Researcher: The target is Endonuclease I from Gammaproteobacteria.

Target sequence: MTRISSYFAIALLLPVTAFATSYKPSELGNTTNPSFSKAKKIMQTEIYISPQDMKTIYCGADFNNKKYVTLPSGFTTEVYKKRVKRWEAEHVVPAENFGRAFSEWRDGAAVCVDSKGKAFKGRKCAEKANNEYRLMQSDLYNLYPAIGAVNAARQNYNYVMLPKTNSKNYRSFGSCDMIIDKKDHDAQPPERARGVIARTYMYFEAVYPKYKMSRQQRQLMNSWDKQYPVSKWECERAAKIEKIQGNINPILASRCS

Starting binder sequence: MKRLERIERQLRKQLKGVDEAIRLVEEEEEEIWDAPGFSSVESEIDDYLGRLKLQLFPVSIAVALALFQVRKALKIARRRRRRR

A model of the two together, with the target as the first chain:
């Protein structure tokens, strides 16, 4: 077909154009703010501004516009006791979990050396050298307020349902049903958090090509998404973030109409 | 050889200096975050700190790349000196 030979160069250019687009940072995720410090400011000053919405993700603790937390009745902790007074920004999908997709995190980079020539890697290298990492770590859809001690205890642990047979190895928080297995690096979140967590993981996988859930994570998140329906606050929060960050949350888009 | 060593020392100082500036920006960002609430002054300062860190990363990268180049040149010069 002579049309095919005439368009051969055009067809090559079209795949090259699509291929060039796939080398860019995600256009579906955060493309507007690479500053984690600014993201935390936005949480405090633009998202969590109405008292009925100013509650921490895991324990549902009220907080004020100065970040002071009112601990729920019966809350206790044996660890991080100096970090119970204020909320901290929780990466629901941990920075390490998506950061490991970047060679700068895993292996470092030529530019990730100190003045003595000592190489560094991990978060410090990825943040220095990779704008896509900076955008992912600053994505407001992945950032929730948590009691500081609970955030510290969760670290980068995977969310799971924990077996009761190992309960003496678990760290607990009294009336807050966040349970930490520090031996296996797992966390069981309270029921109030599970739907939000699931949809946050699903969002990250949907908008960031560099992030994938494991098969087991995806099964759990799909189960929690079905079991714990979207709340009115989730939709209001997503609308605020869309205005500020400029991108739609595709997991919530049809559910919040 | 001696001039290459002086260049390397100067680039080391520059890298240390820019990376210290980045660290100080990060400390100031954390101090503002730890303060109760955000005043309009604190919000404005924080906006400039975010921009500053983003401008300092390319500077640190450029100095680190320059340091890498001079260290490669020193390795070559030292190999040639040992053979002669």
């Amino acid at each position: 077909m002579t049309r095919i030979s005439s368009y051969f160069a055009i067809a090559l250019l079209l795949p090259v154009t699509a291929f060039a687009t796939s080398y860019k940072p995600s256009e579906l995720g955060n493309t507007t703010n690479p500053s984690f410090s600014k993201a935390k400011k936005i949480m405090q000053t633009e998202i969590y501004i109405s008292p009925q919405d100013m509650k921490t993700i895991y324990c549902g603790a009220d907080f004020n516009n100065k970040k002071y937390v009112t601990l729920p009745s019966g809350f206790t902790t044996e660890v991080y006791k100096k970090r119970v007074k204020r909320w901290e920004a929780e990466h629901v999908v941990p920075a390490e979990n998506f950061g490991r997709a970047f060679s700068e995190w895993r292996d470092g980079a030529a530019v990730c050396v100190d003045s003595k020539g000592k190489a560094f890697k991990g978060r410090k290298c990825a943040e220095k050298a990779n704008n896509e990492y900076r955008l992912m770590q600053s994505d407001l859809y992945n950032l929730y307020p948590a009691i500081g001690a609970v955030n510290a205890a969760r670290q980068n642990y995977n969310y799971v349902m924990l077996p009761k047979t190992n309960s003496k190895n678990y760290r607990s928080f009294g009336s807050c049903d966040m349970i930490i297995d520090k031996k296996d690096h797992d966390a069981q979140p309270p029921e109030r958090a599970r739907g939000v967590i699931a949809r946050t993981y699903m969002y990250f996988e949907a908008v960031y090509p560099k992030y994938k859930m494991s098969r087991q994570q995806r099964q759990l998140m799909n189960s929690w998404d079905k079991q714990y329906p979207v709340s009115k606050w989730e939709c209001e929060r997503a609308a605020k973030i869309e205005k500020i960050q400029g991108n739609i949350n595709p997991i919530l888009a049809s559910r919040c109409s | 050889m001696k001039r290459l060593e002086r260049i390397e020392r100067q680039l080391r100082k520059q890298l240390k200096g820019v990376d210290e500036a980045i660290r100080l920006v990060e400390e100031e960002e954390e101090e503002i975050w730890d303060a109760p609430g955000f005043s309009s002054v604190e919000s404005e300062i924080d906006d400039y700190l975010g921009r500053l860190k983003l401008q300092l990363f390319p500077v640190s990268i450029a100095v680190a790349l320059a340091l890498f180049q001079v260290r490669k040149a020193l390795k070559i010069a030292r190999r040639r000196r040992r053979r002669r």

Modeller: Every structure and change in binding discussed here is a computed prediction, not an observation.

Researcher: What does the binder replacement p.Ala35Gly do?

Modeller: Predicted affinity is essentially unchanged, so the starting design remains the parent. Ala35 sits in the binder's loop, grazing the target's Lys67 and Arg86, and glycine only brushes Lys66 and Lys67. The methyl group seems to contribute little here.

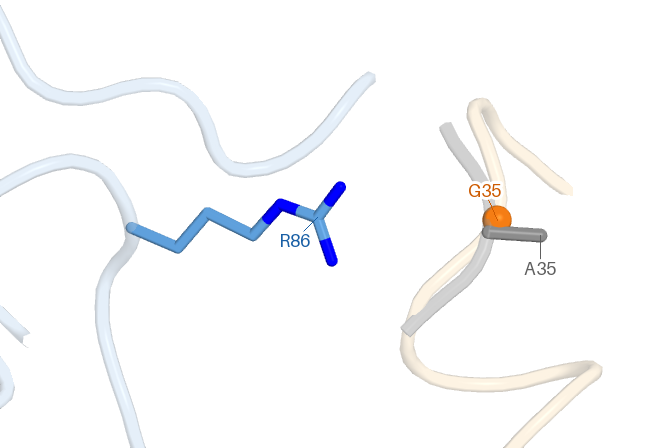
Binder p.Ala35Gly near target Arg86, with the old side chain gray, the new one orange and target residues blue. Only one of the repeated predictions is pictured each time, with dashes for its possible hydrogen bonds; only those that persist from model to model count as bonds in the text.

Researcher: What about p.Asp34Glu, p.Phe38Trp and p.Lys53Arg together?

Modeller: They rank worse and are dropped. In the parent, Asp34's backbone hydrogen-bonds to target Arg86, Phe38 in the loop rests against target Lys41, Gln44 and Thr45, and Lys53 pairs with target Glu127. Each replacement keeps the chemistry but adds size, which may fit poorly, though the variant has no reliable pose to check.

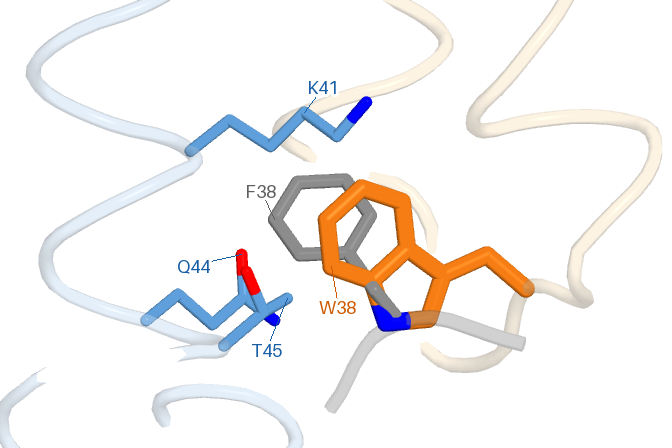
Binder p.Phe38Trp with target Lys41, Gln44 and Thr45.

Researcher: And p.Asp19Lys alone?

Modeller: Predicted affinity decreases sharply. Asp19, in the first helix, only skims the target's Val113 and Lys128. The variant's placement is uncertain, but reversing the charge near Lys128 could turn attraction into repulsion. We keep the parent.

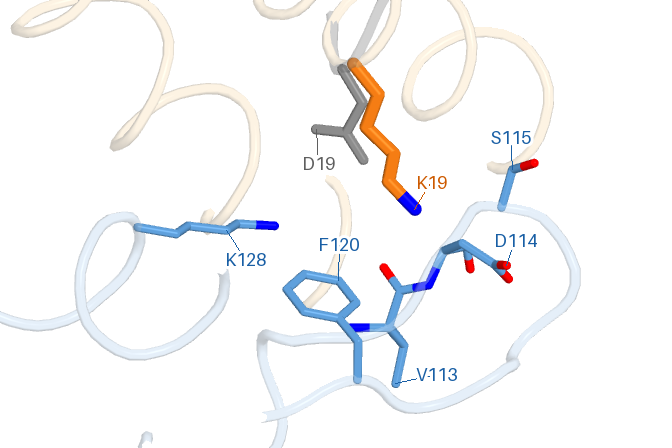
Binder p.Asp19Lys, laid onto the parent's pose, near target Val113, Ser115 and Lys128.

Researcher: How does a round with p.Glu26Lys, p.Ala35Leu and p.Asp46Gly fare?

Modeller: It underperforms in silico and is set aside. Lysine might have relieved the repulsion between binder Glu26 and target Glu127, and leucine adds bulk to the loop. Glycine removes the second-helix side chain that hydrogen-bonds to target Ser37 and lies against Lys41. With no trustworthy pose, these effects cannot be separated.

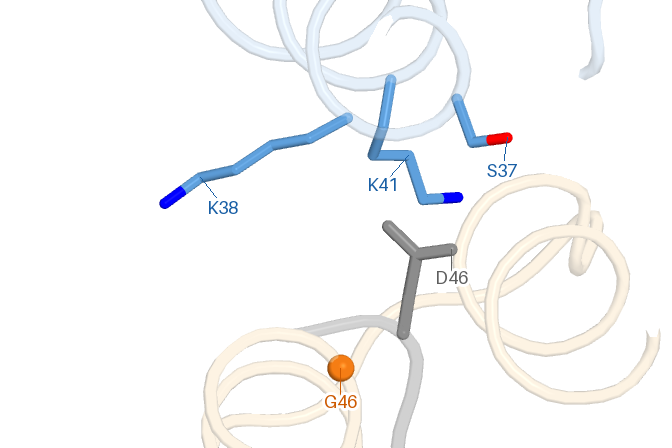
Binder p.Asp46Gly with target Ser37, Lys38 and Lys41.

Researcher: What happens with p.Arg71Leu?

Modeller: It ranks worse, so the arginine stays. From the second helix, Arg71 hydrogen-bonds to the backbone of target Ser115, whereas leucine has no donor in its side chain and makes no lasting contact. Binder Arg12 picks up a bond to that backbone, apparently without making up the loss.

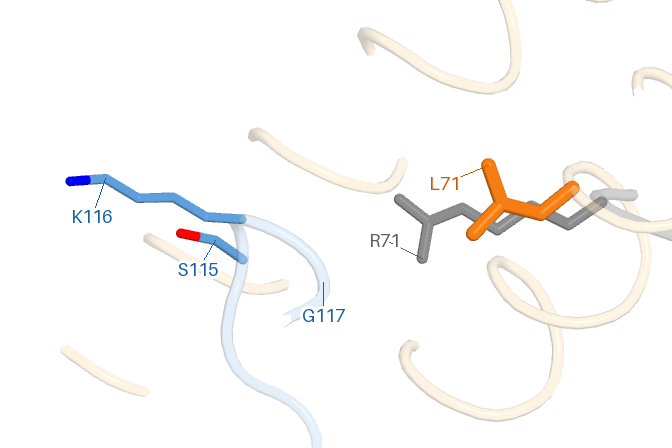
Binder p.Arg71Leu with target Ser115, Lys116 and Gly117.

Researcher: Next, p.Glu30Leu, p.Asp34Glu and p.Phe57Ile?

Modeller: These are predicted to be very damaging and are discarded. Leucine cannot form Glu30's salt bridge with target Lys40, and isoleucine lacks the broad ring that Phe57 lays against target Glu127, Lys128 and Arg134. Position 34 also lengthens again. Any of these could matter, since the binding mode is unresolved.

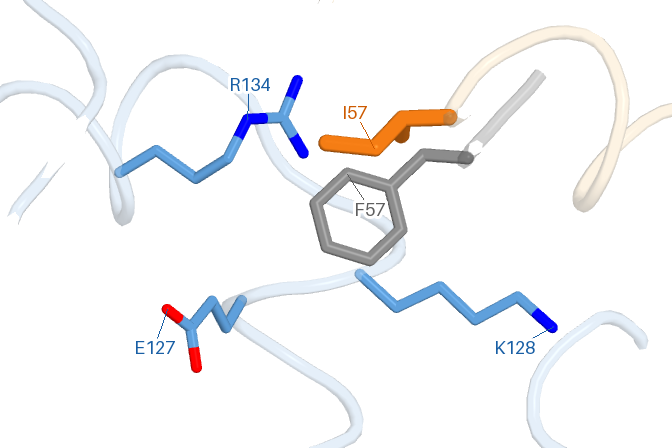
Binder p.Phe57Ile with target Glu127, Lys128 and Arg134.

Researcher: What of p.Asp34Asn, p.Ala35Gly and p.Asp46Glu?

Modeller: This variant outperforms the parent in silico by a wide margin and becomes the new parent. Asn34 keeps the backbone bond to target Arg86, while Gly35's backbone now bonds to target Lys67 and Arg86. Glu46 retains the hydrogen bond to target Ser37 and, being longer, adds a salt bridge with Lys41 and a bond to Lys38's backbone. Binder Pro36 and Phe38 gain backbone bonds to target Gln44, though some loop packing is lost.

Glycine alone made no difference earlier, so the gain presumably needs at least one of its companions.

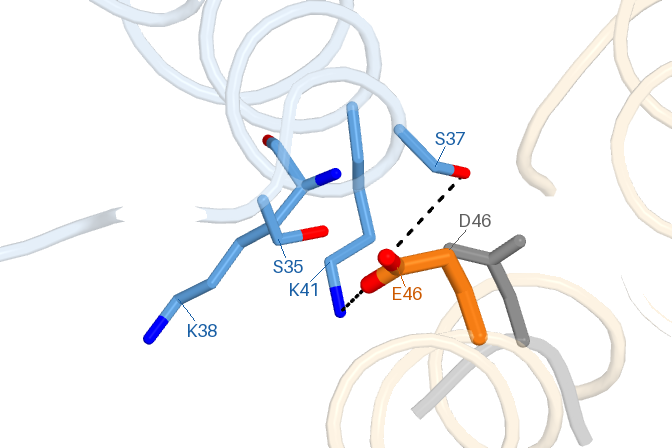
Binder p.Asp46Glu with target Ser37, Lys38 and Lys41.

Researcher: From that parent, what do p.Trp33Gln, p.Ser43Gly and p.Arg71His do?

Modeller: Predicted affinity decreases steeply, and none is kept. Trp33, late in the first helix, lies against target Lys40, Lys67 and Trp87; glutamine offers just a hydrogen bond to Lys67. Gly43 loses serine's backbone bond to target Lys41, His71 no longer holds target Ser115, and the binder shifts. Losing the large ring is one plausible cause among several.

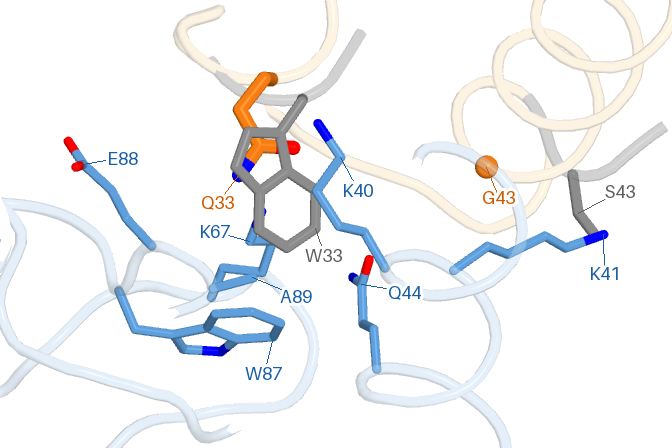
Binder p.Trp33Gln and p.Ser43Gly with target Lys40, Lys41, Lys67 and Trp87.

Researcher: And p.Asn34Tyr, p.Pro36Glu and p.Ser60Ile?

Modeller: They rank far worse, leaving the parent in place. Tyrosine adds bulk where the binder's backbone meets target Arg86, glutamate may loosen the loop where Pro36 touches target Lys66, and isoleucine cannot reproduce Ser60's hydrogen bond to target Lys128. These are guesses, as the variant cannot be placed with confidence.

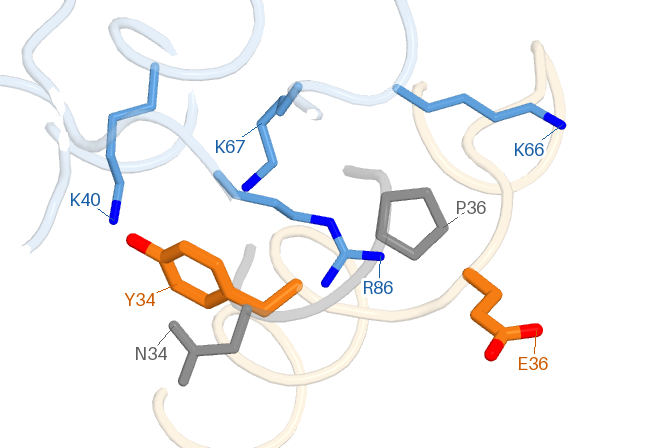
Binder p.Asn34Tyr and p.Pro36Glu, laid onto the parent's pose, near target Lys66, Lys67 and Arg86.

Researcher: How about p.Lys16Arg, p.Phe38Leu and p.Phe57Arg?

Modeller: The trio underperforms badly in silico and is dropped, again without a dependable pose. Lys16 hardly reaches target Ser115, but both phenylalanines make close contacts. Leucine offers target Lys41 less surface, and Arg57 would bring positive charge toward target Lys128 and Arg134, perhaps outweighing any attraction to Glu127.

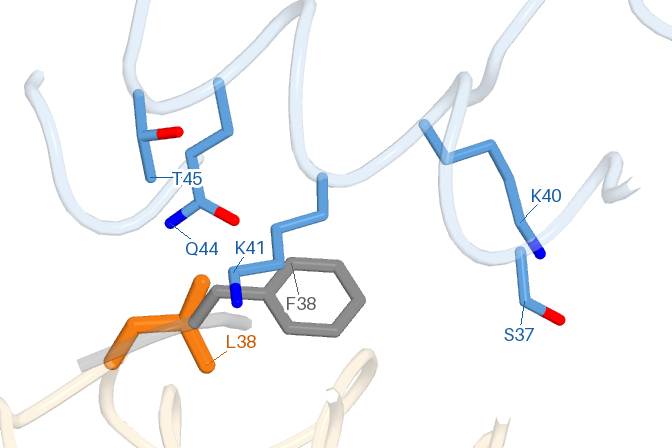
Binder p.Phe38Leu with target Lys40, Lys41 and Gln44.

Researcher: What comes of p.Leu15Ser, p.Lys16His and p.Pro36Tyr?

Modeller: A large decrease in predicted affinity, so the parent stands. Positions 15 and 16 meet target Ser115 much as before. Tyr36 leans on target Tyr68, giving up proline's contact with Lys66 and backbone bond to Gln44. Binder Glu46 also lets go of target Lys38 and loses its salt bridge with Lys41, suggesting that loop changes may spread to the second helix.

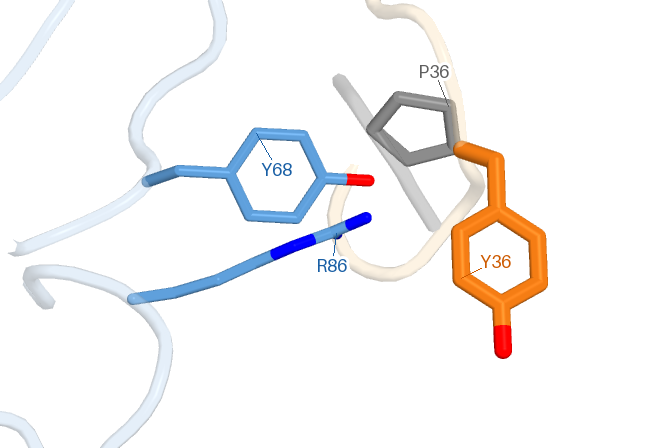
Binder p.Pro36Tyr with target Tyr68 and Arg86, the old binder laid onto the new pose.

Researcher: And a round of p.Phe38Leu, p.Glu46Asp and p.Asp47Glu?

Modeller: It ranks much worse and is not retained. Leu38 merely grazes target Gln44, Asp46 keeps only the bond to target Ser37, and Glu47 loses aspartate's salt bridge with target Lys41. All three thus loosen their hold on Lys41. The charges are unchanged, so side-chain length and shape probably matter.

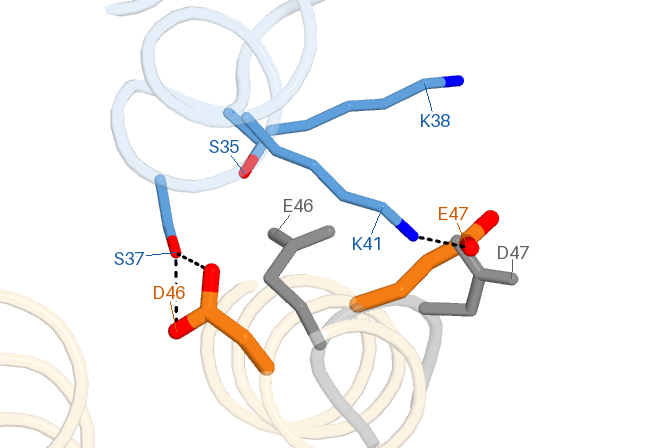
Binder p.Glu46Asp and p.Asp47Glu with target Ser37, Lys38 and Lys41.

Researcher: What about p.Glu46His, p.Ser60Pro and p.Ala64Leu?

Modeller: The combination is predicted to be severely damaging and goes no further. His46 touches target Ser37 and Lys40 without glutamate's polar bonds. Pro60 loses the hydrogen bond to target Lys128 and may distort the second helix. Leu64 reaches target Ala110 as well as Val111, but the whole binder moves, which blurs individual effects.

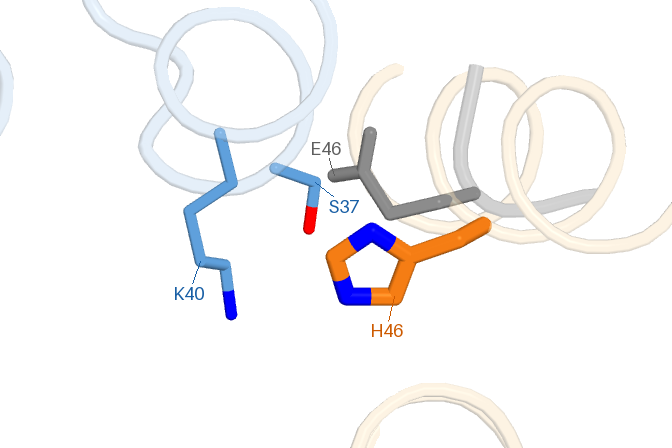
Binder p.Glu46His with target Ser37 and Lys40, the old binder laid onto the new pose.

Researcher: What does p.Glu28Gly do by itself?

Modeller: Predicted affinity decreases greatly, so Glu28 stays. Neither residue has a persistent target contact, so direct interactions don't explain this. Glycine may destabilize the first helix, which would fit binder Pro36 slipping from target Gln44 and Lys66.

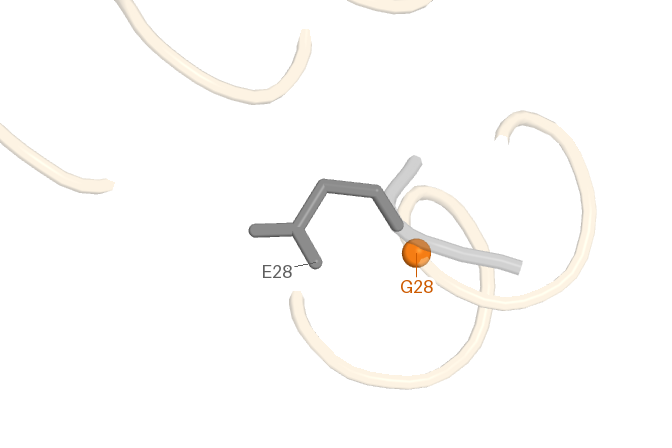
Binder p.Glu28Gly, with no target residue near enough to draw.

Researcher: How do p.Arg12His, p.Gly35Ser and p.Glu46Phe fare?

Modeller: They underperform heavily in silico and are left behind. His12 still touches target Ser115, but Ser35 loses glycine's backbone bonds to target Lys67 and Arg86. Phe46 rests on target Ser37 and Lys41 with no hydrogen bond or salt bridge. Packing alone may be a poor substitute on this polar surface, though position 46 is not isolated here.

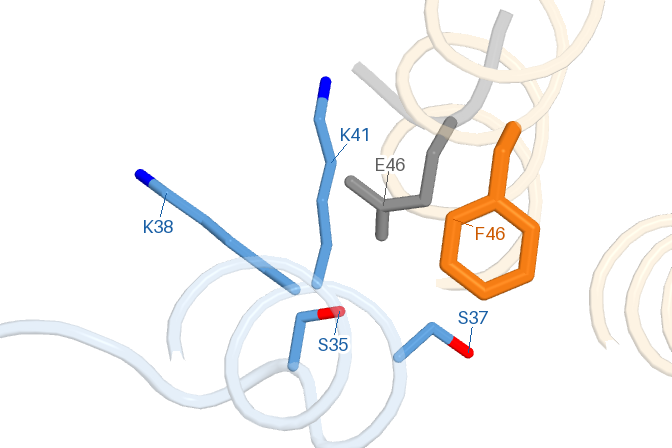
Binder p.Glu46Phe with target Ser37, Lys38 and Lys41.

Researcher: And p.Arg51Asp?

Modeller: It is predicted to be advantageous and is carried forward. Arg51, in the second helix, has no stable target contact, whereas aspartate forms a salt bridge with target Lys38. Swapping positive for negative charge beside that lysine plausibly explains the gain, even though binder Glu46 loses its salt bridge with target Lys41.

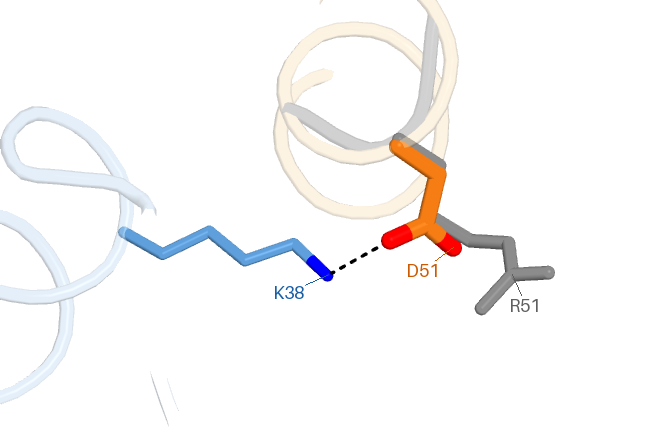
Binder p.Arg51Asp with target Lys38.

Researcher: Which design is best overall?

Modeller: That one, which ranks far better than the start and has a confidently predicted interface. It carries p.Asp34Asn, p.Ala35Gly, p.Asp46Glu and p.Arg51Asp.

Final sequence: MKRLERIERQLRKQLKGVDEAIRLVEEEEEEIWNGPGFSSVESEIEDYLGDLKLQLFPVSIAVALALFQVRKALKIARRRRRRR

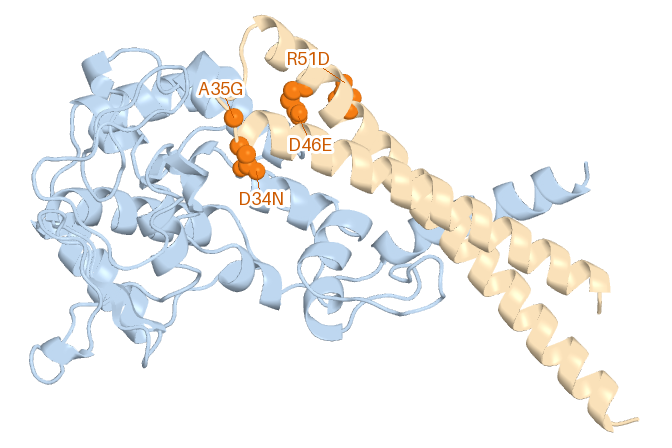
The final complex, with the target pale blue, the binder pale orange and side chains that differ from the start as orange spheres.

Researcher: So what does this target want from a binder?

Modeller: The predictions favor acidic side chains of the right length facing its lysine-bearing helix: binder Glu46 against target Ser37, Lys38 and Lys41, Asp47 paired with Lys41, and Asp51 with Lys38. They also favor the Asn34, Gly35 and Pro36 turn, whose backbone bonds to target Arg86 and Gln44.

Aromatic rings lie along the target's long charged side chains, with binder Trp33 on Lys40 and Lys67, Phe38 on Lys40 and Lys41, and Phe57 on Glu127, Lys128 and Arg134. Binder Lys53 and Ser60 add polar bonds to target Glu127 and Lys128, while the nonpolar Ile61, Ala64 and Leu65 cover target Val111. Support for most of these comes from contacts or grouped replacements, so their individual worth is uncertain.

Single replacements argue against lysine at binder position 19, glycine at 28 and leucine at 71, even though the first two positions make little or no contact. More tentatively, the predictions favor leaving the aromatic rings intact, keeping bulk out of the turn and avoiding proline within the second helix.